Client: The target is the sulfur carrier protein CysO from Methanomicrobiales, possibly just one domain of it. The site spans a face of its strands, the adjoining loops and a small part of a helix.

Target sequence: MKITVKAFATFREVMDMQLELEFPKGTTVRTLLSDLTARYEGLYDLMFSAPDTLRDFVNILKNGRNIHFITGLDTSLDEGDLIALFPPAAGG

Starting nanobody: QLQLVESGGGLVQAGGSMRLSCAASGSISNSLMGWHRQAPGKQRELVAAIFGGDTLYDDSVKGRFTISRDNTKNTVYLQMNSLKVEDTAVYYCARLGSGGNGEDYWGQGTQVTVSS

Here is the predicted structure of the unmutated complex.
């Protein structure tokens, strides 16, 4: 299962701006973020305020839909998904 | 409650241009804002999103559409150039994420019809 990840704003300072990754069918956003935070030093602290708790204003879109309106970190990934990662607003 | 009201839709010939506006009832300066569209018989799909100085576009509109915003007017714009019949849809403004709860707000939509 192939997934495209795009990082925006300050996330681009700690991770690659665009990635193409492969995961087993049934992989969730939680698993994706665990993989990314293991690859990129500093990314965990920018995304999470506590285990399994995203920082306020971290927004993750699955094909343009915020995962908060799906099932949050339990949101399933599908073949060809675009996952866009937006950090808290700059300057904010 | 944040309210979003779209305007600027209508009938346009293929190859033409149109600008949509989305007026918000409150501040959008810290918000992830976007435009989605829904063609007849299809699911609503992302067209463009804007967050700070960053933008994201669906590949089908890249190079033709431009999202922008004016934070002093609490307004998001979608400039649509080189319109195609395939761009015919109801266009929705949305707040796709913000501070606190990350609530999702949608406007009622504005119709864009592109004739050949």
């Amino acid at each position: 299962m192939k997934i495209t990840v795009k990082a925006f704003a300050t996330f681009r300072e700690v991770m690659d701006m665009q990635l193409e990754l492969e995961f087993p069918k049934g992989t969730t956003v939680r698993t994706l973020l665990s993989d990314l935070t293991a690859r990129y030093e500093g990314l965990y602290d920018l995304m999470f305020s506590a285990p399994d708790t995203l920082r306020d204003f971290v927004n993750i879109l699955k094909n343009g839909r915020n995962i908060h309106f799906i099932t949050g970190l339990d949101t399933s990934l599908d073949e060809g998904d675009l996952i866009a990662l937006f950090p808290p607003a700059a300057g904010g | 409650q944040l309210q979003l009201v779209e305007s600027g839709g209508g009938l346009v010939q293929a190859g033409g241009s149109m600008r949509l506006s989305c007026a918000a009832s409150g501040s959008i300066s810290n918000s992830l804002m976007g435009w989605h569209r829904q063609a007849p018989g299809k699911q609503r799909e992302l067209v463009a999103a804007i967050f700070g100085g960053d933008t994201l576009y669906d590949d089908s509109v890249k190079g033709r559409f431009t999202i922008s915003r004016d934070n002093t007017k609490n307004t998001v714009y979608l400039q649509m150039n080189s319109l195609k019949v395939e761009d015919t849809a109801v266009y929705y403004c949305a707040r796709l994420g913000s501070g606190g709860n990350g609530e999702d707000y949608w406007g009622q939509g504005t119709q864009v019809t592109v004739s050949s």

Consultant: Every gain, loss or lack of change I describe is computed rather than measured, as are the structures. Numbering runs sequentially along each chain, not by an antibody scheme.

At the start, the binder's Leu32 rests on target Leu61 and Phe86, and its Phe51 on Phe86, Pro87 and Ala89. Binder Asp54 pairs with target Arg12, while CDR3 reaches target Asn66 and Phe69.

Client: In the first round, is the binder's N30D variant predicted to be better, worse or the same?

Consultant: Better, so it becomes the working design. In CDR1, Asn30 only grazes target Ala89, while Asp30 also brushes Ala90, Gly91 and Gly92. Such light contacts don't clearly explain the gain.

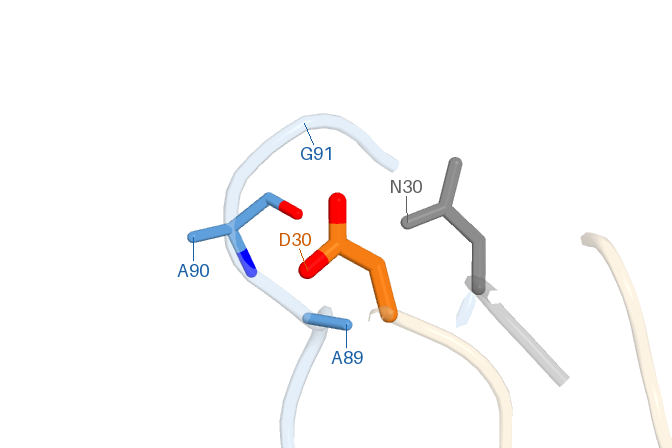
N30D beside target Ala89, Ala90 and Gly91, with the old side chain gray, the new one orange and target residues blue. In every panel, a dashed line is a polar contact in that particular model; the discussion ignores those that don't recur across predictions.

Client: Estimate whether S98G, G99P and G100L together improve, impair or maintain binding.

Consultant: They likely improve it, and all three are kept. These CDR3 positions previously only skim target Phe57, and now Pro99 rests against it. Binder Leu56 also gains target Leu82, while binder Leu32 loses target Asn59. Proline may stiffen the loop and offer the aromatic ring a nonpolar surface, but no single substitution can take the credit.

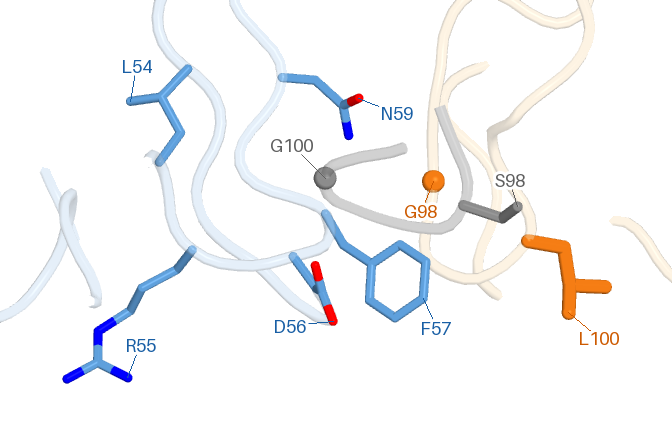
S98G and G100L near target Phe57 and Asn59.

Client: Predict the direction in which L96M shifts affinity.

Consultant: Downward; affinity likely drops sharply, so Leu96 stays. This CDR3 leucine lies against target Leu61, and its backbone hydrogen-bonds to target Asn66. Methionine loses both and merely brushes target Asn59. The branched shape seems to matter beyond hydrophobicity alone.

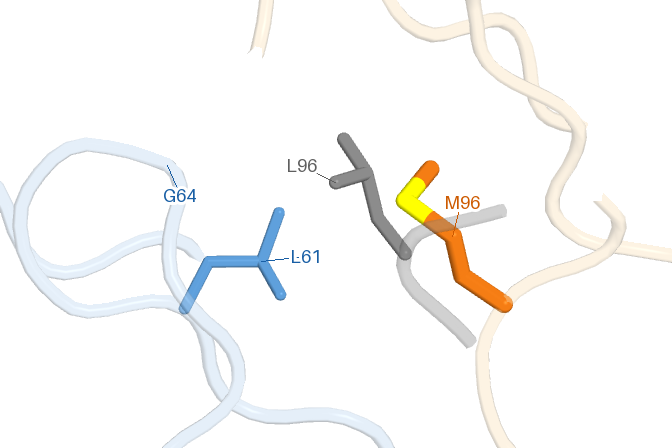
L96M with target Leu61 and Gly64.

Client: Characterise the binding outcome of F51M.

Consultant: Greatly impaired binding is predicted, and it is dropped. Phe51 in CDR2 covers target Phe86, Pro87, Ala89 and Ala90. Methionine reaches Phe86, Pro88 and Ala89, and binder Leu56 loses target Leu82. A flat, rigid ring probably fits this nonpolar patch better than a flexible chain.

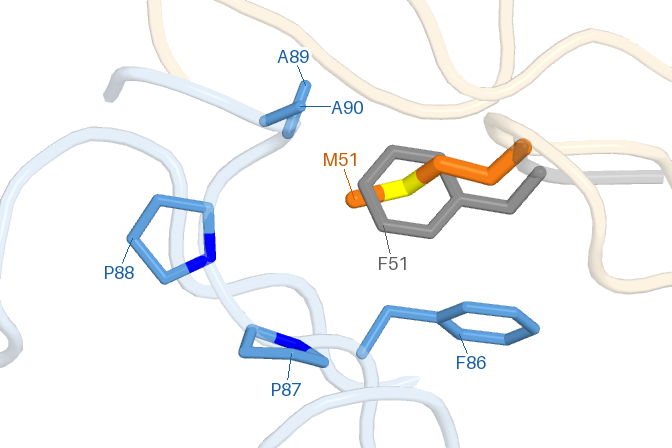
F51M with target Phe86 through Ala90.

Client: Describe how the D54E variant binds compared with the working design.

Consultant: It is expected to bind far more weakly, so Asp54 remains. Either acid at this CDR2 position contacts target Phe8, hydrogen-bonds to the Ala9 backbone and forms a salt bridge with Arg12. The contacts don't explain the loss.

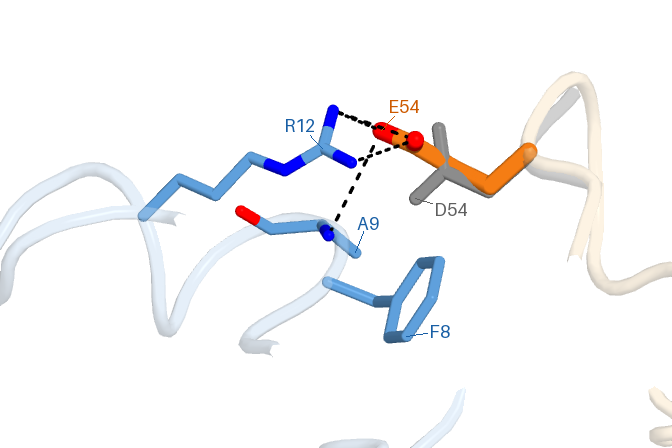
D54E with target Phe8, Ala9 and Arg12.

Client: Is the variant with L96S and G97L better, worse or the same?

Consultant: Far worse in the prediction, and neither is kept. Binder Leu96 holds target Leu61 and Asn66, with Gly97 lightly touching Asn59 and Asn66. The variant cannot be placed reliably, so its contacts are unknown. Serine may be too small and polar to replace leucine, or the new leucine may crowd the loop.

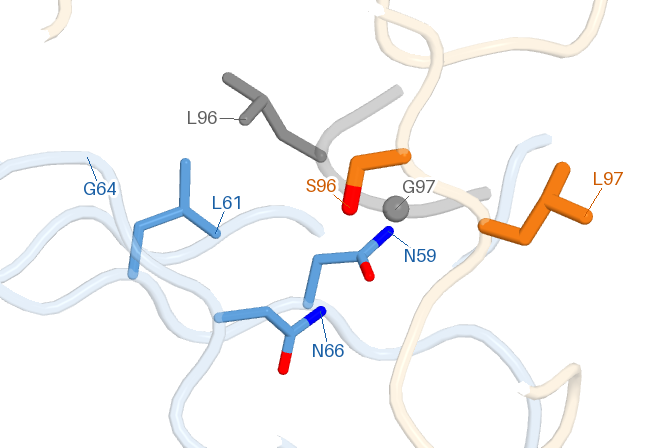
L96S and G97L near target Asn59, Leu61 and Asn66.

Client: What do you estimate L32I with G102D does to binding?

Consultant: It likely improves binding, and both join the working design. In CDR1, Ile32 keeps target Phe86 and trades Leu61 for Asn59. In CDR3, Gly102 skims target His68 and Phe69, and Asp102 only Phe69. Binder Asn101 gains hydrogen bonds to target Asn59 and His68, and framework Leu46 gains target Asn63. The benefit may therefore be partly indirect, through the settling of neighbours.

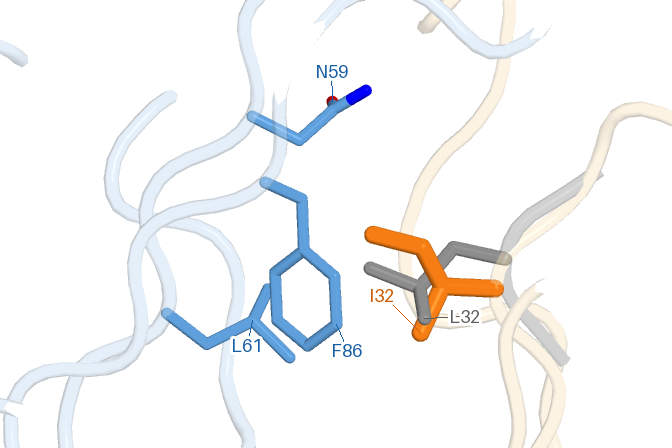
L32I with target Asn59, Leu61 and Phe86.

Client: Which way do F51W, L56W and P99W shift affinity?

Consultant: Steeply downward, by the prediction, so they are discarded. Binder Phe51 sits on the target's Phe86 patch, Leu56 of CDR2 on target Lys6, Phe8 and Leu82, and Pro99 on target Phe57. No dependable arrangement emerges with three tryptophans, perhaps because they add too much bulk.

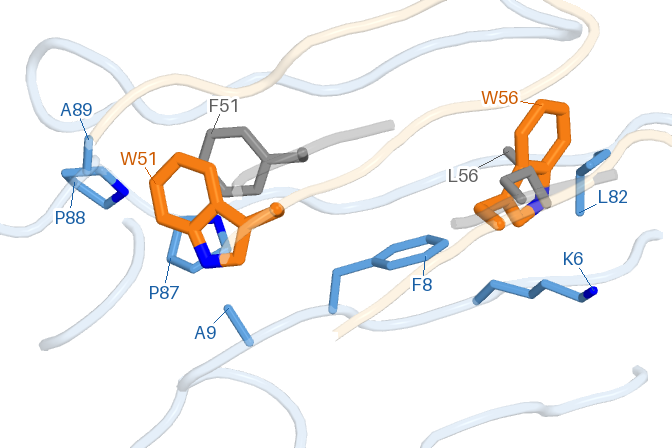
F51W and L56W near target Lys6, Phe8, Leu82 and Pro87.

Client: Characterise the outcome of I32W, F51H and G97W.

Consultant: Impaired binding is expected, and the working design stands. Trp32 keeps target Phe86, loses Asn59, and adds Ala89 and a hydrogen bond to the Pro87 backbone. Trp97, unlike the glycine, lies against target Phe57, Asn66, His68 and Phe69, hydrogen-bonding to His68. But His51 retains only a glancing contact with target Ala89.

The binder also shifts: its framework gains contacts, including a salt bridge from Glu45 to target Lys6, but releases target Gly64. New contacts apparently need not repay those they displace.

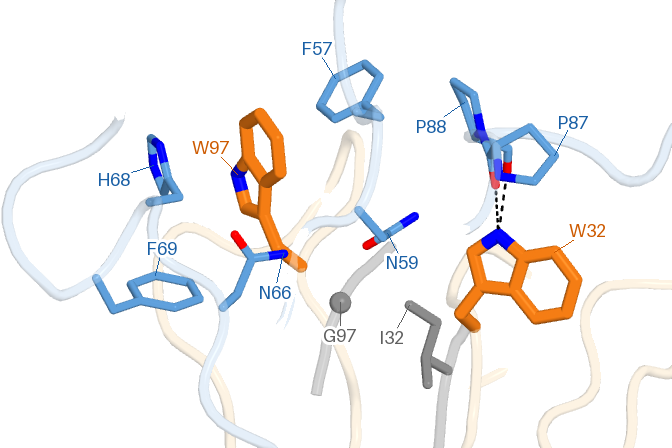
I32W and G97W near target Phe57, His68, Phe69 and Pro87.

Client: How does the variant with D30N and P99G compare?

Consultant: It is modelled as binding much more weakly, so neither reversion is kept. Binder residue 30 meets target Ala89 either way, but Gly99 scarcely reaches target Phe57. Binder Asn101 loses its bond to target Asn59 and its contact with Phe69, and binder Asp104 loses its salt bridge to target Arg65. A looser CDR3 is a plausible cause, though it isn't isolated.

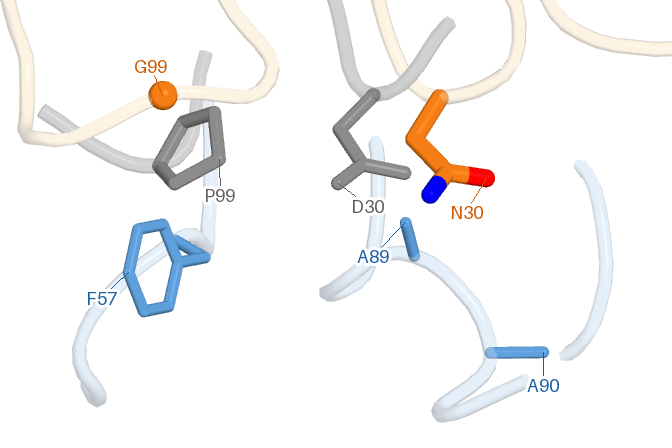
D30N and P99G with target Phe57, Ala89 and Ala90.

Client: Are F51N, D54S and D104L together better, worse or the same?

Consultant: Much worse, as computed, and they are set aside. They remove the binder's ring from the target's Phe86 patch, along with the acids that pair with target Arg12 and Arg65. The variant has no trustworthy placement, and any of these losses could contribute.

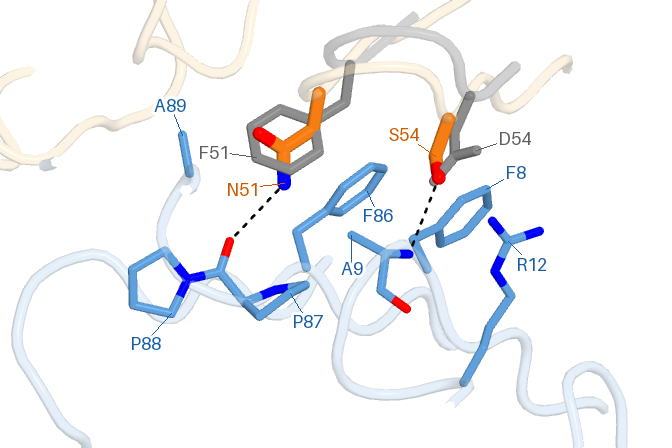
F51N and D54S near target Phe8, Arg12 and Phe86.

Client: Estimate the effect of D30T, I32N and F51R.

Consultant: They likely impair binding severely, and none is carried forward. Binder Asp30 rests on target Ala89, while Ile32 and Phe51 share target Phe86. Where the variant sits is uncertain, but burying polar or charged groups against that ring would probably be costly.

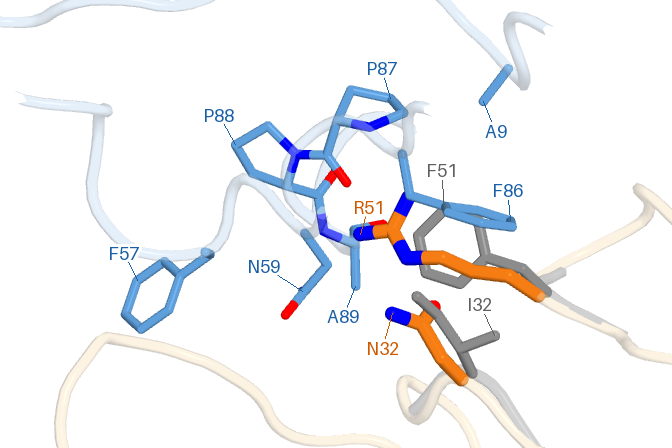
F51R and I32N, with the variant laid onto the earlier design's pose, near target Asn59, Phe86 and Pro87.

Client: Predict how D30T, D54E and L100I move affinity.

Consultant: In neither direction; affinity is likely about unchanged, and the working design stays. Thr30 keeps target Ala89, and Ile100 grazes target Phe57 as leucine does. Glu54 preserves the links to target Phe8, Ala9 and Arg12, adding some packing against Ala9. Since D54E alone fares badly in an earlier round, its effect seems to depend on the surrounding sequence.

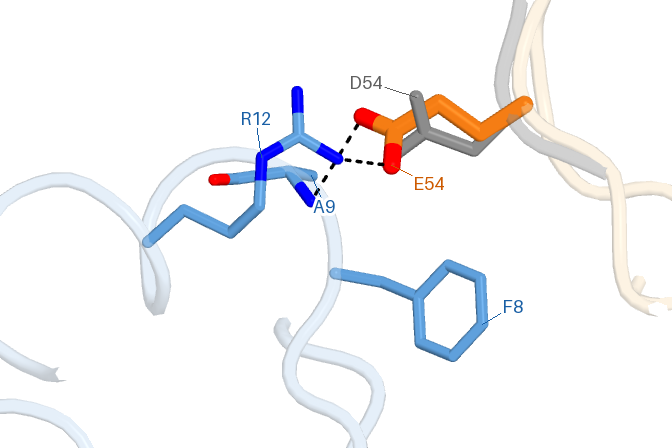
D54E beside target Phe8, Ala9 and Arg12.

Client: Characterise the outcome of D30G with P99E.

Consultant: Essentially unchanged binding is predicted, and the pair isn't adopted. Gly30 has less contact with target Ala89, while Glu99 still leans on target Phe57, presumably through its methylene groups. Proline thus appears replaceable by another side chain that reaches the ring.

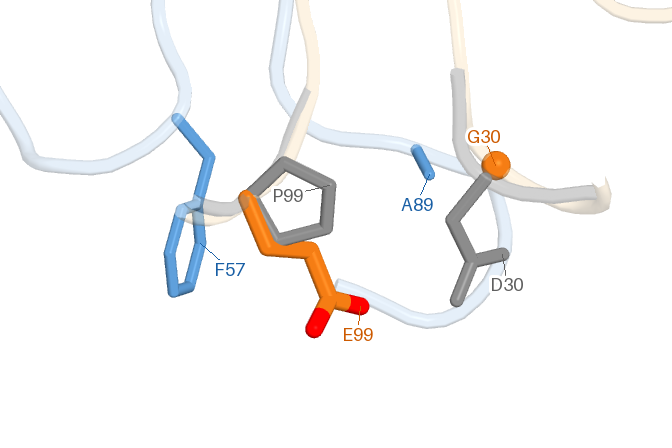
P99E and D30G with target Phe57 and Ala89.

Client: Describe how the N101D variant binds.

Consultant: More weakly than the working design, by the prediction, so Asn101 stays. This CDR3 asparagine hydrogen-bonds to target Asn59, bonds through its backbone to His68, and nestles against His68 and Phe69. Aspartate only brushes His68. It is similar in size, which suggests that the amide's hydrogen donor or its neutrality matters.

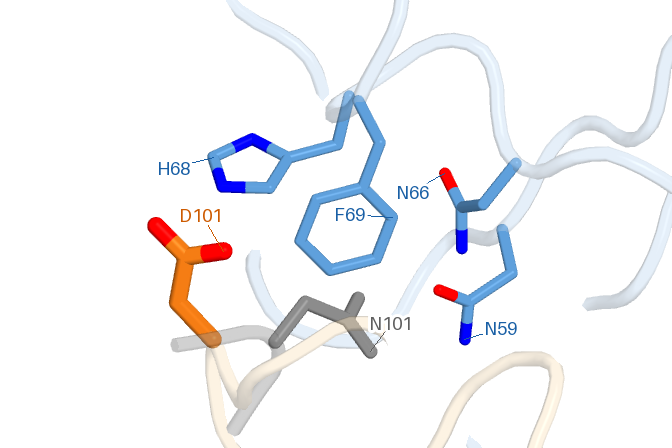
N101D with target Asn59, His68 and Phe69.

Client: Is L96D better, worse or the same?

Consultant: Predicted to be far worse, and it is rejected. Leu96 engages target Leu61 and Asn66, whereas the variant finds no convincing position. A short, charged side chain is probably a poor partner for the target's leucine.

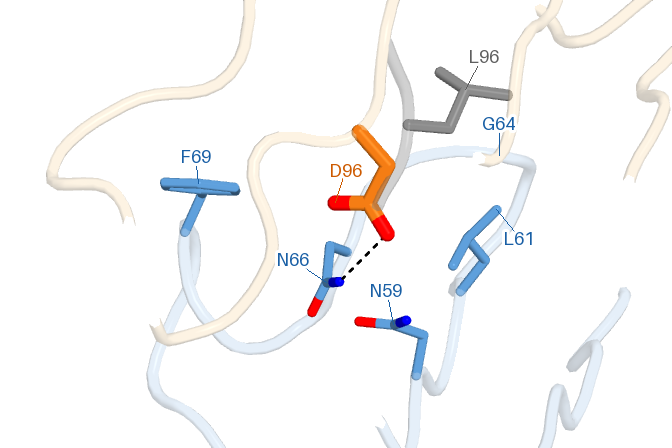
L96D near target Asn59, Leu61 and Asn66.

Client: Estimate whether P99R with N101Y improves, impairs or maintains binding.

Consultant: It likely impairs binding, so neither is kept. Arg99 maintains the contact with target Phe57. Tyr101 still touches target His68, but lacks both of asparagine's hydrogen bonds and its contact with Phe69. That points toward position 101 without clearing the arginine.

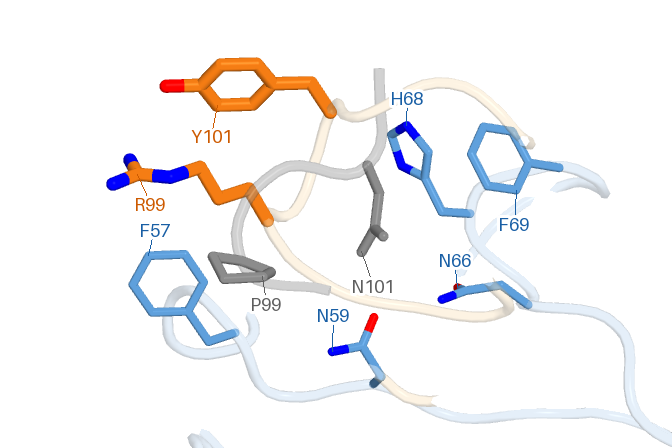
N101Y and P99R with target Phe57, Asn59, His68 and Phe69.

Client: In which direction do N101D and D102I shift affinity?

Consultant: Downward; affinity likely falls a long way, and both are dropped. Ile102 settles on target His68, where Asp102 only skims Phe69. However, Asp101 gives up the bonds to target Asn59 and His68 and just grazes Phe57. Binder Gly98 loses its backbone bond to target Asn59, and Pro99 leaves Phe57, suggesting a wider disturbance of CDR3.

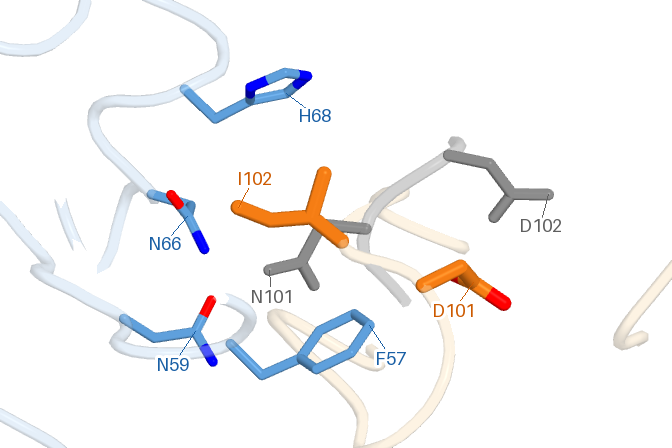
N101D and D102I, with the old binder laid onto the new pose, near target Phe57, Asn59 and His68.

Client: Characterise the binding outcome of G98S.

Consultant: Strongly impaired binding is expected, so Gly98 stays. Its backbone hydrogen bond to target Asn59 fades to a faint touch with serine. Binder Leu96 also loses target Leu61 and Asn66, and framework His36 no longer presses against target Gly64. Glycine may allow a backbone shape or close approach that serine hinders.

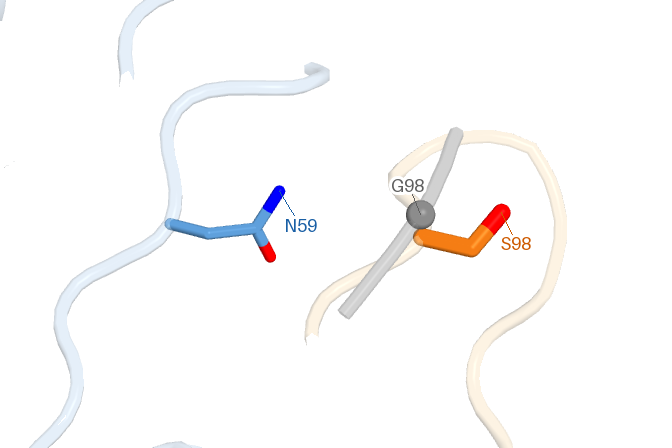
G98S with target Asn59.

Client: Which design comes out best overall?

Consultant: The one carrying N30D, L32I, S98G, G99P, G100L and G102D. It is predicted to bind far better than the start, with a confidently modelled interface.

Final sequence: QLQLVESGGGLVQAGGSMRLSCAASGSISDSIMGWHRQAPGKQRELVAAIFGGDTLYDDSVKGRFTISRDNTKNTVYLQMNSLKVEDTAVYYCARLGGPLNDEDYWGQGTQVTVSS

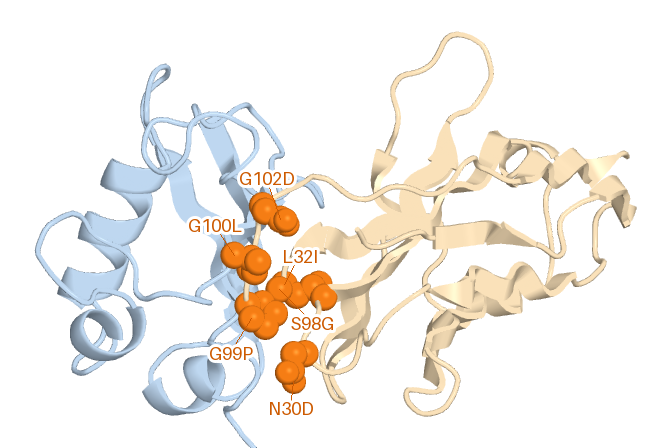
The whole final complex, with the target pale blue, the binder pale orange and side chains that differ from the start as orange spheres.

Client: What does this target want from a binder?

Consultant: The predictions favor a closely fitted nonpolar centre: binder Phe51 and Ile32 on target Phe86, and binder Leu96 on target Leu61. Even methionine is a poor replacement at 51 or 96. Binder Leu56 extends the packing to target Phe8 and Leu82, while framework His36 and Leu46 hold the target loop at Gly64.

In CDR3, they favor glycine at 98 and a neutral amide at 101, both bonding to target Asn59, plus a side chain at 99 that rests on target Phe57. Acids at binder positions 54 and 104 pair with target Arg12 and Arg65, though neither charge is tested alone. Binder positions 30 and 100 look more tolerant.

The predictions argue against aspartate at 96 or 101, even a small side chain like serine at 98, and combinations that make the centre polar or load the interface with tryptophans.